# Editing a minibinder against a bacterial N-acetyltransferase

The starting design is an 87-residue helical minibinder that rests its first and third helices on the target, a bacterial N-acetyltransferase. Every structure and binding outcome here is computed, and none has been measured.

Target sequence: MQFNIRKFLREDKFEILSMMKVFYSSEAVFTNGSEEIFKRDFEACIENNPYVEGYTFEKDTKILGYAMLAKSFSTEFGKTCIWLEDLYLKPEFRGKGIIPKVIKHVEDNYKDCILRLEVEDENTHAVHVYEKSGFSRLPYVEMKKEL

Starting design: MSEEEQKKANKEEREMLFQQIDEVFEMVEDNPEKTAEKSKELRDYEQEFFDKIDELIENGASEEEVEELQGERYKKGNKKFVEIEDQ

Folding the sequences together gives this model.
């Protein structure tokens, strides 16, 4: 399927917030997020926060889905690390080979980087898709502490 | 699609959109009175498009003509949301 990938525009706000609400309510996400977080994330992308980028997938002026990428430096690998934080398609556009093309687009635009993502082990379909795209597992447990 | 099926689809799209409008303004606006006012303003703006789409369907317009107006509604509606939110 042919489509374009571009950065968020302010005119996307309605669609992006609607999709974030669906995405963070889905089984693909461990936490449900909050509406205040969705607003913060969108505004960070629009204001060119150096740690995050937001991308829409669009065809014929219609938004099909979105991605959010977080950026850090990985001292373990000595490279910029691009995290695929959110990767969402509206239900009617799933199963059309769009996600592999989005991943390929990220690979083409972020040379000499490490790509990372989080996926639950129980989501065997997603794990399989990412392994076919060239991702490999890391043996770490992820931990968080709110400060 | 028959005229009846097209009008039903248009009505269902409007109903879904109006629920999304209410949900998104609840998300971005802290003041309940402003939430209701802004949501209604965008719903009224969008309603004009859905009325025009129904009119095209009733007049036997081609699928391409209907889709063009639907695309216009989509673009202008998304832009109008931003304008209303900034009030």
């Amino acid at each position: 399927m042919q489509f374009n990938i571009r950065k968020f525009l302010r005119e996307d706000k309605f669609e992006i917030l609607s999709m974030m609400k669906v995405f963070y309510s889905s089984e693909a996400v461990f936490t449900n997020g909050s509406e205040e977080i969705f607003k913060r994330d969108f505004e960070a992308c629009i204001e060119n926060n150096p740690y995050v980028e937001g991308y829409t997938f669009e065809k014929d002026t219609k938004i099909l889905g979105y991605a959010m990428l977080a950026k850090s430096f990985s001292t373990e690998f000595g490279k910029t690390c691009i995290w695929l934080e959110d990767l969402y398609l509206k239900p009617e556009f799933r199963g059309k080979g769009i996600i592999p093309k989005v991943i390929k687009h990220v690979e083409d635009n972020y040379k000499d980087c490490i790509l990372r993502l989080e996926v639950e082990d129980e989501n065997t379909h997603a794990v399989h898709v990412y392994e076919k795209s060239g991702f490999s597992r890391l043996p770490y447990v992820e931990m968080k502490k709110e400060l | 699609m028959s005229e009846e099926e097209q009008k039903k689809a248009n009505k269902e799209e409007r109903e879904m959109l109006f629920q999304q409008i209410d949900e998104v303004f609840e998300m971005v606006e802290d003041n309940p009175e402003k939430t209701a006012e802004k949501s209604k303003e965008l719903r009224d703006y969008e309603q004009e498009f859905f009325d025009k789409i129904d009119e095209l369907i009733e007049n036997g317009a081609s699928e391409e003509e209907v889709e063009e107006l639907q695309g216009e509604r989509y673009k202008k509606g998304n832009k109008k949301f931003v304008e209303i939110e900034d009030q």

On binder helix 1, Leu17, Ile21 and Val24 gather around the target's Phe14, while Met27 and Val28 extend toward its Lys39. On binder helix 3, Phe81 lies against target Lys13 and Phe14, Glu85 forms a salt bridge with target Lys13, and Tyr74 hydrogen-bonds to target Glu15 and the backbone of Ile63.

## Q6N/P32E/E85D

What follows from making one edit in each helix? The variant is predicted to bind far more weakly, and no reliable pose emerges. Binder Gln6 and Pro32 had no lasting target contact. Asp85 keeps the charge that paired Glu85 with target Lys13, so the old contacts offer little explanation.

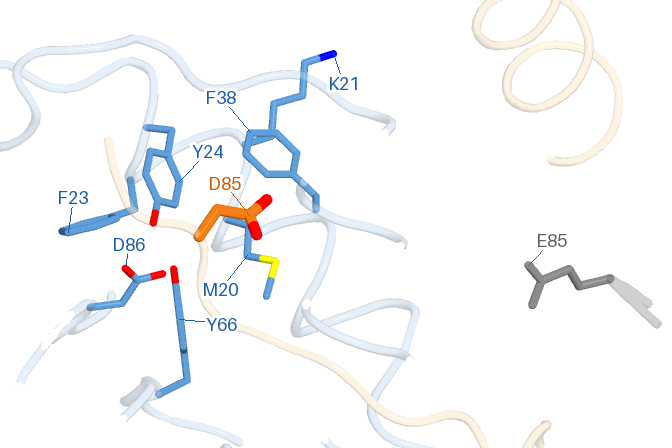
E85D, overlaid on the earlier pose, with target Lys21, Tyr24 and Phe38; in close-ups the old side chain is gray, the new one orange and the target blue. Only one of the repeated predictions is pictured each time, with dashes for its possible hydrogen bonds; some don't hold up in repeat predictions, and the text doesn't count them.

## E23N/N78F/F81L

How does the design take a neutral residue at 23 and an aromatic ring moved from 81 to 78? It is predicted to bind much more weakly, with no dependable placement. Binder Glu23 and Asn78 only grazed the target, whereas Phe81 packed against target Lys13 and Phe14. Losing that ring may matter, though no edit is isolated.

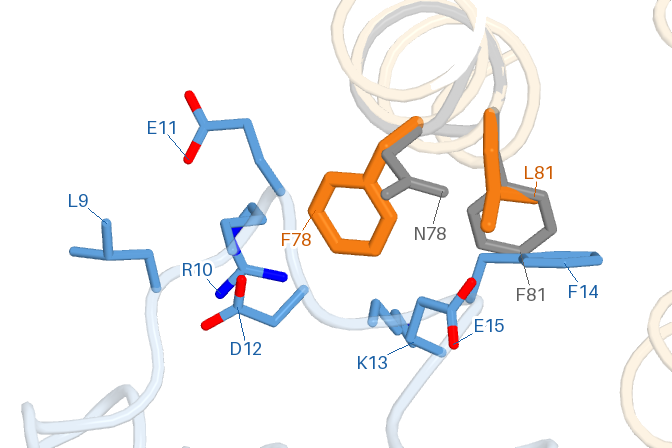
F81L and N78F, overlaid on the earlier pose, near target Glu11, Lys13, Phe14 and Glu15.

## V24G

What happens when this helix 1 side chain is removed? Predicted binding becomes far weaker, and the pose is uncertain. Binder Val24 sat against target Phe14, Leu17 and Ser18. Glycine probably leaves a gap in this largely greasy patch and may also loosen the helix.

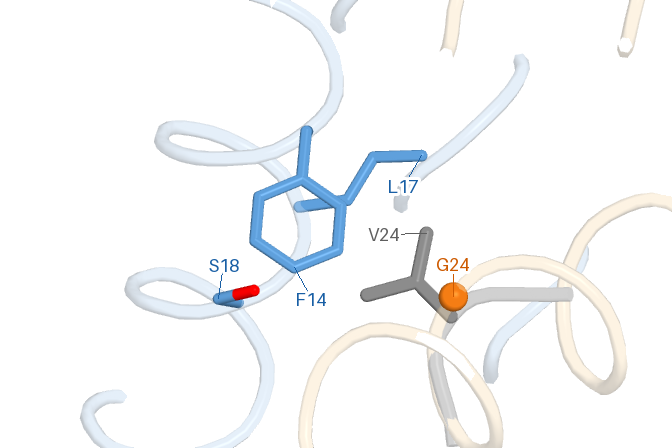
V24G, overlaid on the earlier pose, with target Phe14, Leu17 and Ser18.

## V24F/N78Y/F81M

What about rings at 24 and 78, with methionine at 81? This variant is expected to bind much more weakly and has no trustworthy pose. Phenylalanine may crowd the space that Val24 filled beside target Phe14, but the bulkier Tyr78 or the loss of binder Phe81 could also be responsible.

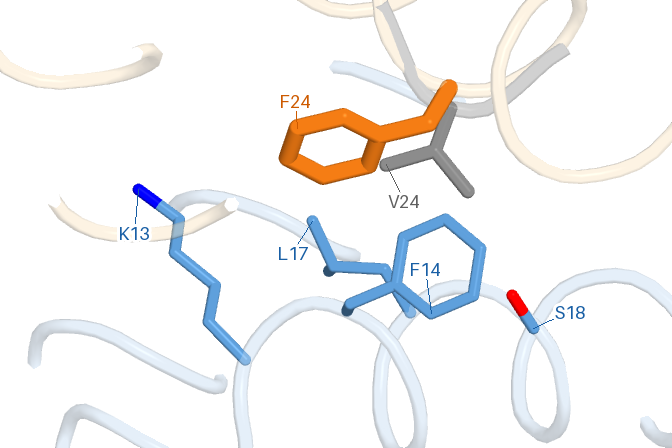
V24F, overlaid on the earlier pose, with target Lys13, Phe14, Leu17 and Ser18.

## V28A/F81G/E85K

How do two smaller side chains and a charge reversal fare? The prediction is far weaker binding, without a settled pose. The edits trim binder Val28, which touched target Lys39, and remove the Phe81 ring. They also put a positive charge where Glu85 paired with target Lys13. Each is a plausible cost.

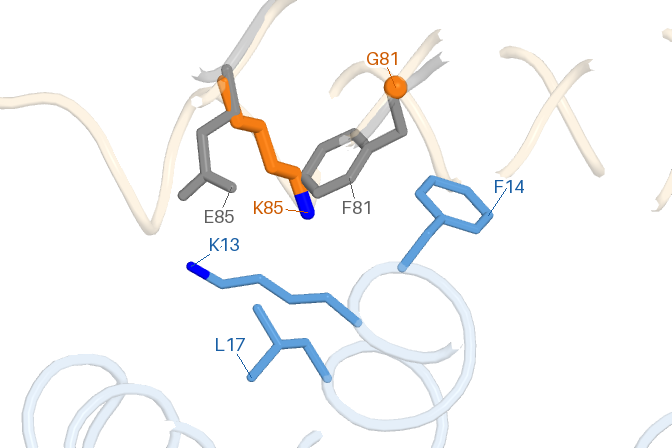
E85K and F81G, overlaid on the earlier pose, with target Lys13, Phe14 and Leu17.

## N78R

What does arginine do at this helix 3 position? The variant is predicted to bind more tightly and becomes the best design so far. Binder Asn78 only brushed target Glu11, Phe14 and Glu15. Arg78 packs against target Glu15 and Ile63, forms a salt bridge with Asp12 and hydrogen-bonds to the Thr61 backbone. Its reach and charge appear to suit this acidic area, despite the target's nearby Arg6.

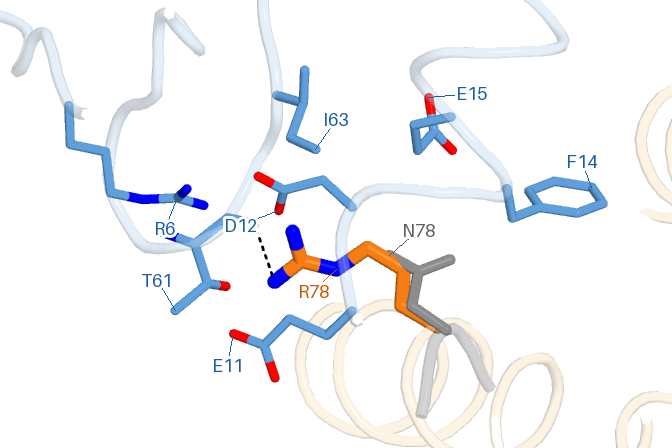
N78R with target Arg6, Asp12, Glu15, Thr61 and Ile63.

## R78Q

How does glutamine compare at the same position? It is predicted to bind more weakly, so Arg78 stays. Gln78 still touches target Glu15 but loses Asp12, Thr61 and Ile63. Binder Tyr74 regains a hydrogen bond to Glu15, apparently too little to make up for the shorter, neutral side chain.

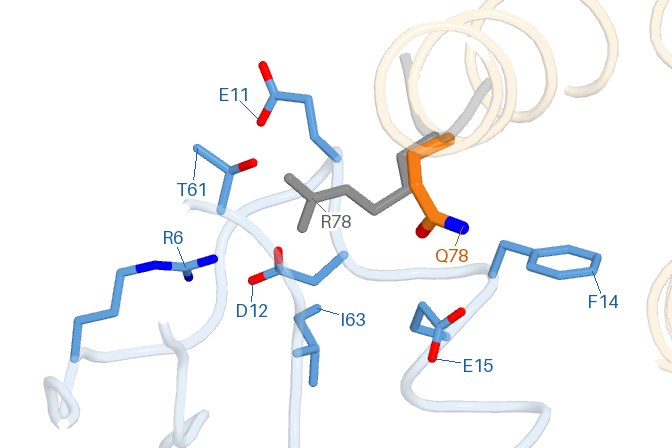
R78Q with target Asp12, Glu15, Thr61 and Ile63.

## Q20R/Y74R/E85D

What comes of two more arginines and a shorter acid? Predicted binding is tighter, and all three edits are carried forward.

Like Gln20, binder Arg20 lies against target Phe14, but it adds a salt bridge to Glu15 and a hydrogen bond to Ser18. Binder Arg74 gives up tyrosine's contacts with target Glu15 and Ile63, keeps the packing on Thr61 and Lys62, and gains a hydrogen bond to Thr61. Asp85 retains the salt bridge to target Lys13.

The new bonds seem to outweigh the arginines' closeness to target Lys90 and Lys62, and the loss of Arg78's bridge to target Asp12. No single edit can take the credit.

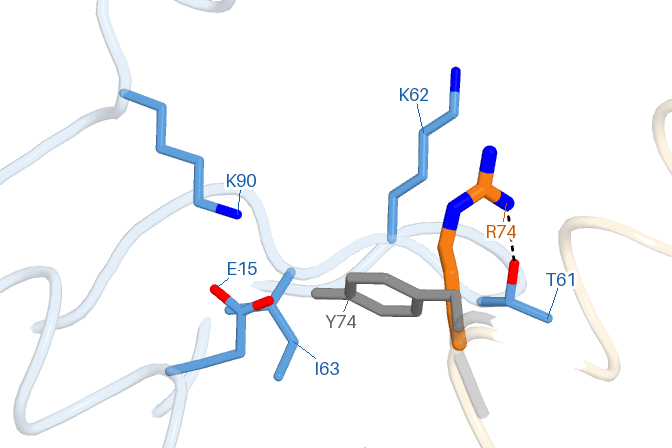
Y74R with target Glu15, Thr61, Lys62, Ile63 and Lys90.

## L17I/R20V/M27I

How do three beta-branched residues fare on helix 1? The variant is predicted to bind far more weakly. Binder Ile17 hardly reaches target Phe14, and Val20 touches that ring but loses the bonds to Glu15 and Ser18. Binder Ile27 exchanges target Lys21 and Phe38 for Lys39. Arg78 now forms a salt bridge with target Glu15, which seemingly cannot offset these losses.

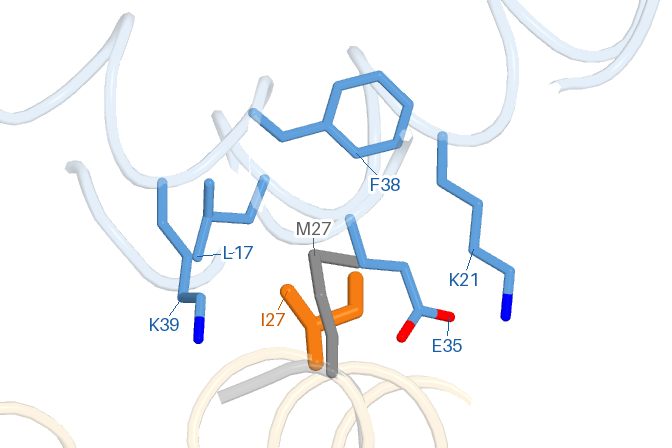
M27I with target Leu17, Lys21, Glu35, Phe38 and Lys39.

## R74Q

What is the effect of a neutral amide at 74? Much weaker binding is predicted. Gln74 loses the hydrogen bond to target Thr61 and only skims Thr61 and Lys62. Binder Lys75 also leaves Thr61, and Arg20 loses target Phe14 and Glu15. Although glutamine removes a repulsion with Lys62, the larger arginine seems to help seat both helices.

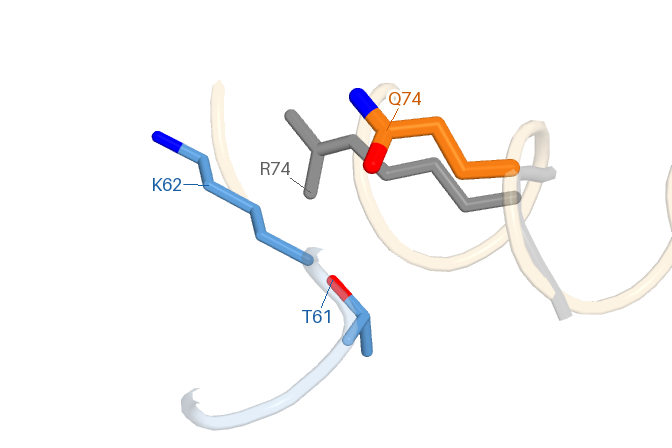
R74Q with target Thr61 and Lys62.

## R74H/F81L/D85R

Where do these three helix 3 edits lead? They lead to far weaker predicted binding and no credible pose. His74 is shorter than the arginine that reached target Thr61, Leu81 offers less surface to target Phe14, and Arg85 would face the like charge of target Lys13. Their effects cannot be separated.

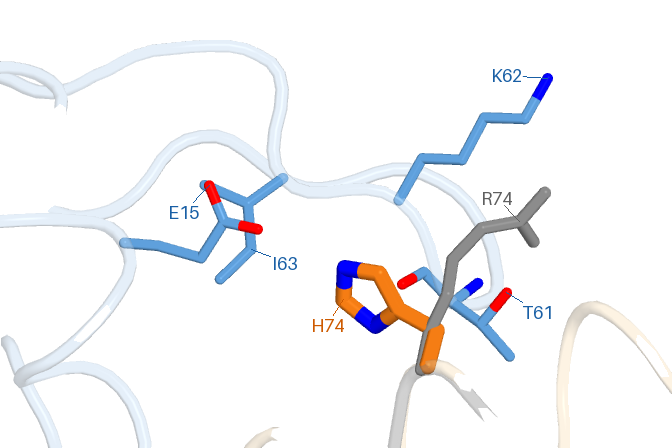
R74H, overlaid on the earlier pose, with target Glu15, Thr61, Lys62 and Ile63.

## K52E

What does a charge reversal on helix 2 do? The variant is predicted to bind more weakly. Neither Lys52 nor Glu52 of the binder keeps in contact with the target, so the contacts do not explain the result.

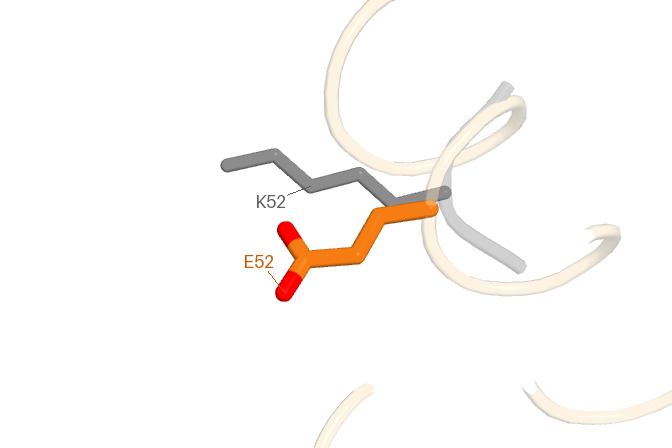
K52E, with no target residue close enough to be drawn.

## R78K/F81Y/D85I

How do lysine, tyrosine and isoleucine serve along helix 3? Computed binding is much weaker, and the placement is unreliable. Lys78 keeps the charge but lacks the guanidinium group of the arginine that bonded to target Thr61. Tyr81 adds a hydroxyl near target Phe14, and Ile85 cannot form a salt bridge with target Lys13. Any of these could contribute.

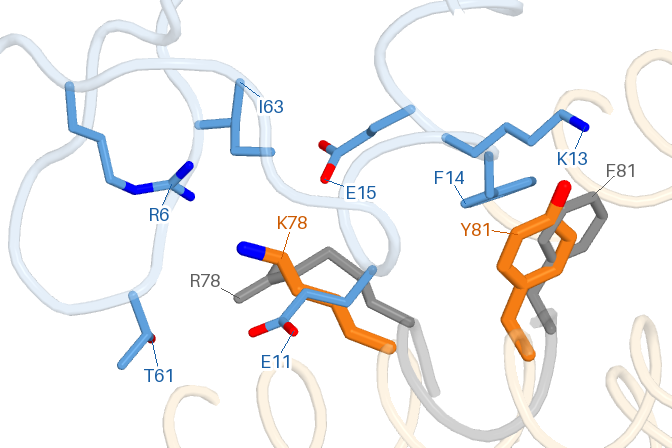
R78K and F81Y with target Lys13, Phe14, Glu15, Thr61 and Ile63.

## I21V

What changes when this helix 1 residue loses one carbon? Predicted binding is about the same, and Ile21 is kept. Binder Val21 still rests on target Phe14, suggesting that the extra carbon adds little.

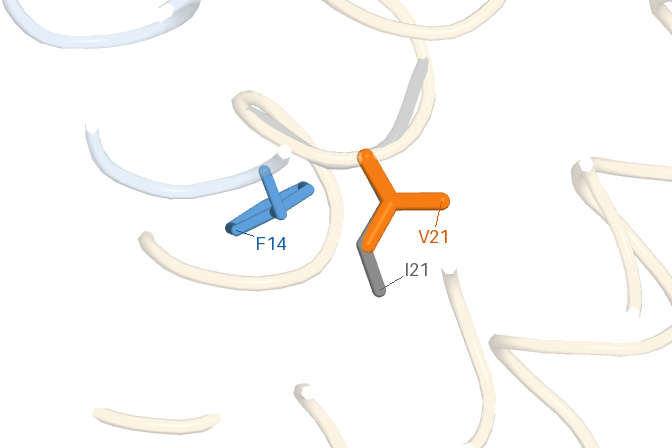
I21V with target Phe14.

## K79R

How does one positive residue substitute for another on helix 3? The variant is expected to bind more weakly. Binder Lys79 packed against target Glu11, which Arg79 scarcely touches. With the charge unchanged, side-chain fit is the likelier cause.

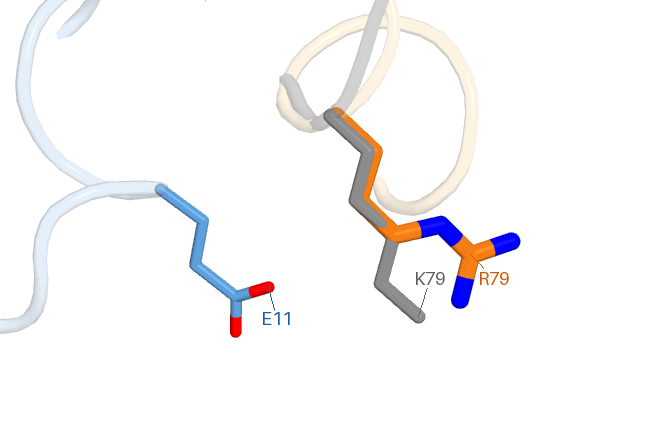
K79R with target Glu11.

## V24N/E67L/R74N

What results from two asparagines and a leucine? The design is predicted to bind far more weakly and finds no convincing pose. Binder Asn24 brings a polar group to target Phe14 and Leu17, and Asn74 may fall short of target Thr61. Binder Glu67 had only glancing contact with target Lys62, making it a less obvious cause.

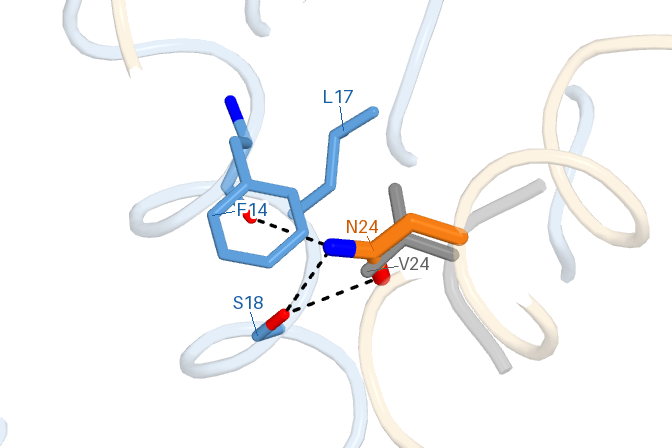
V24N with target Phe14, Leu17 and Ser18.

## R20Q/V24I/M27H

How does helix 1 respond to this trio? Modelled binding is much weaker, with the pose in doubt. Gln20 cannot form arginine's salt bridge to target Glu15, and Ile24 adds bulk beside target Phe14. His27 replaces the flexible methionine that fitted among target Leu17, Lys21, Glu35 and Phe38. The loss may be shared.

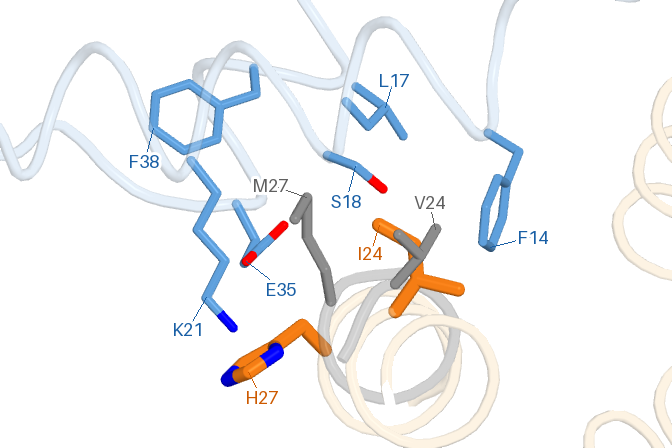
M27H and V24I with target Phe14, Leu17, Ser18, Lys21, Glu35 and Phe38.

## R20Y/V24L/R74L

What happens with more hydrophobic residues at these positions? The variant is predicted to bind far more weakly, and no pose is dependable. It gives up the arginines that bonded to target Glu15, Ser18 and Thr61, and enlarges binder residue 24. Added greasy surface apparently does not compensate.

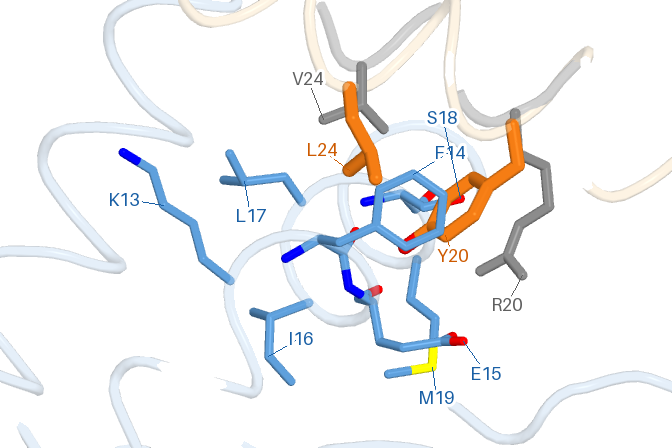
R20Y and V24L, overlaid on the earlier pose, with target Phe14, Glu15, Leu17 and Ser18.

## Q6N/P32E/T35R

What do one edit on helix 1 and two on helix 2 bring? The variant is predicted to bind more tightly, and all three are kept. None of these binder positions contacts the target steadily, before or after. Binder Met27 gains a backbone hydrogen bond to target Lys39 and leaves Phe38, so an indirect shift is possible, but the cause is unclear. Q6N and P32E earlier accompanied a large predicted loss, which suggests that their context matters.

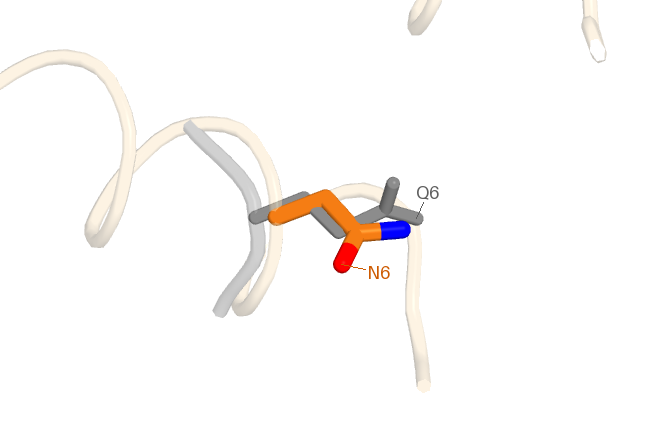
Q6N, with no target residue close enough to be drawn.

## The design with Q6N/Q20R/P32E/T35R/Y74R/N78R/E85D

This is the best design overall. It is predicted to bind far more tightly than the start, and its interface is modelled with confidence.

Final design: MSEEENKKANKEEREMLFQRIDEVFEMVEDNEEKRAEKSKELRDYEQEFFDKIDELIENGASEEEVEELQGERRKKGRKKFVEIDDQ

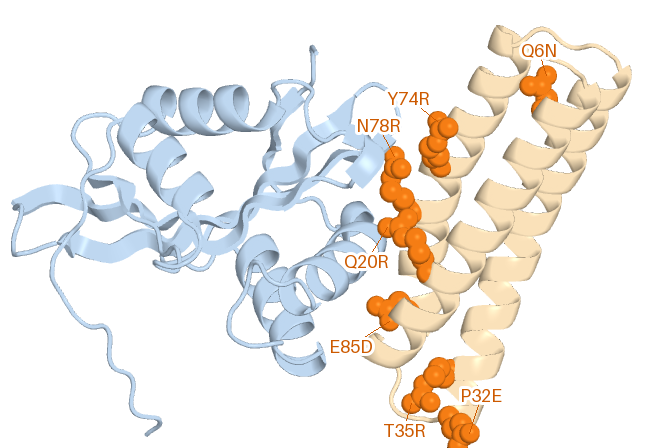
The final complex, with the target pale blue, the binder pale orange and side chains that differ from the start as orange spheres.

## What this target wants from a binder

The predictions favor hydrophobic cover for target Phe14, supplied by binder Leu17, Ile21, Val24 and Phe81. Position 21 accepts valine too, whereas 24 fares badly as glycine. Other replacements at 24, and all those at 81, came in groups with much weaker predicted binding, so valine and phenylalanine are the safer choices. Binder Met27 and Val28 extend the packing toward target Lys39.

Around that core, the predictions favor long side chains that can hydrogen-bond: binder Arg20 toward target Glu15 and Ser18, and Arg74 and Arg78 toward target Thr61. They also favor lysine at 79 against target Glu11 and an acid at 85 opposite target Lys13. They argue against glutamine at 74 or 78, arginine at 79 and glutamate at 52, and against assuming that positions away from the interface are free to change.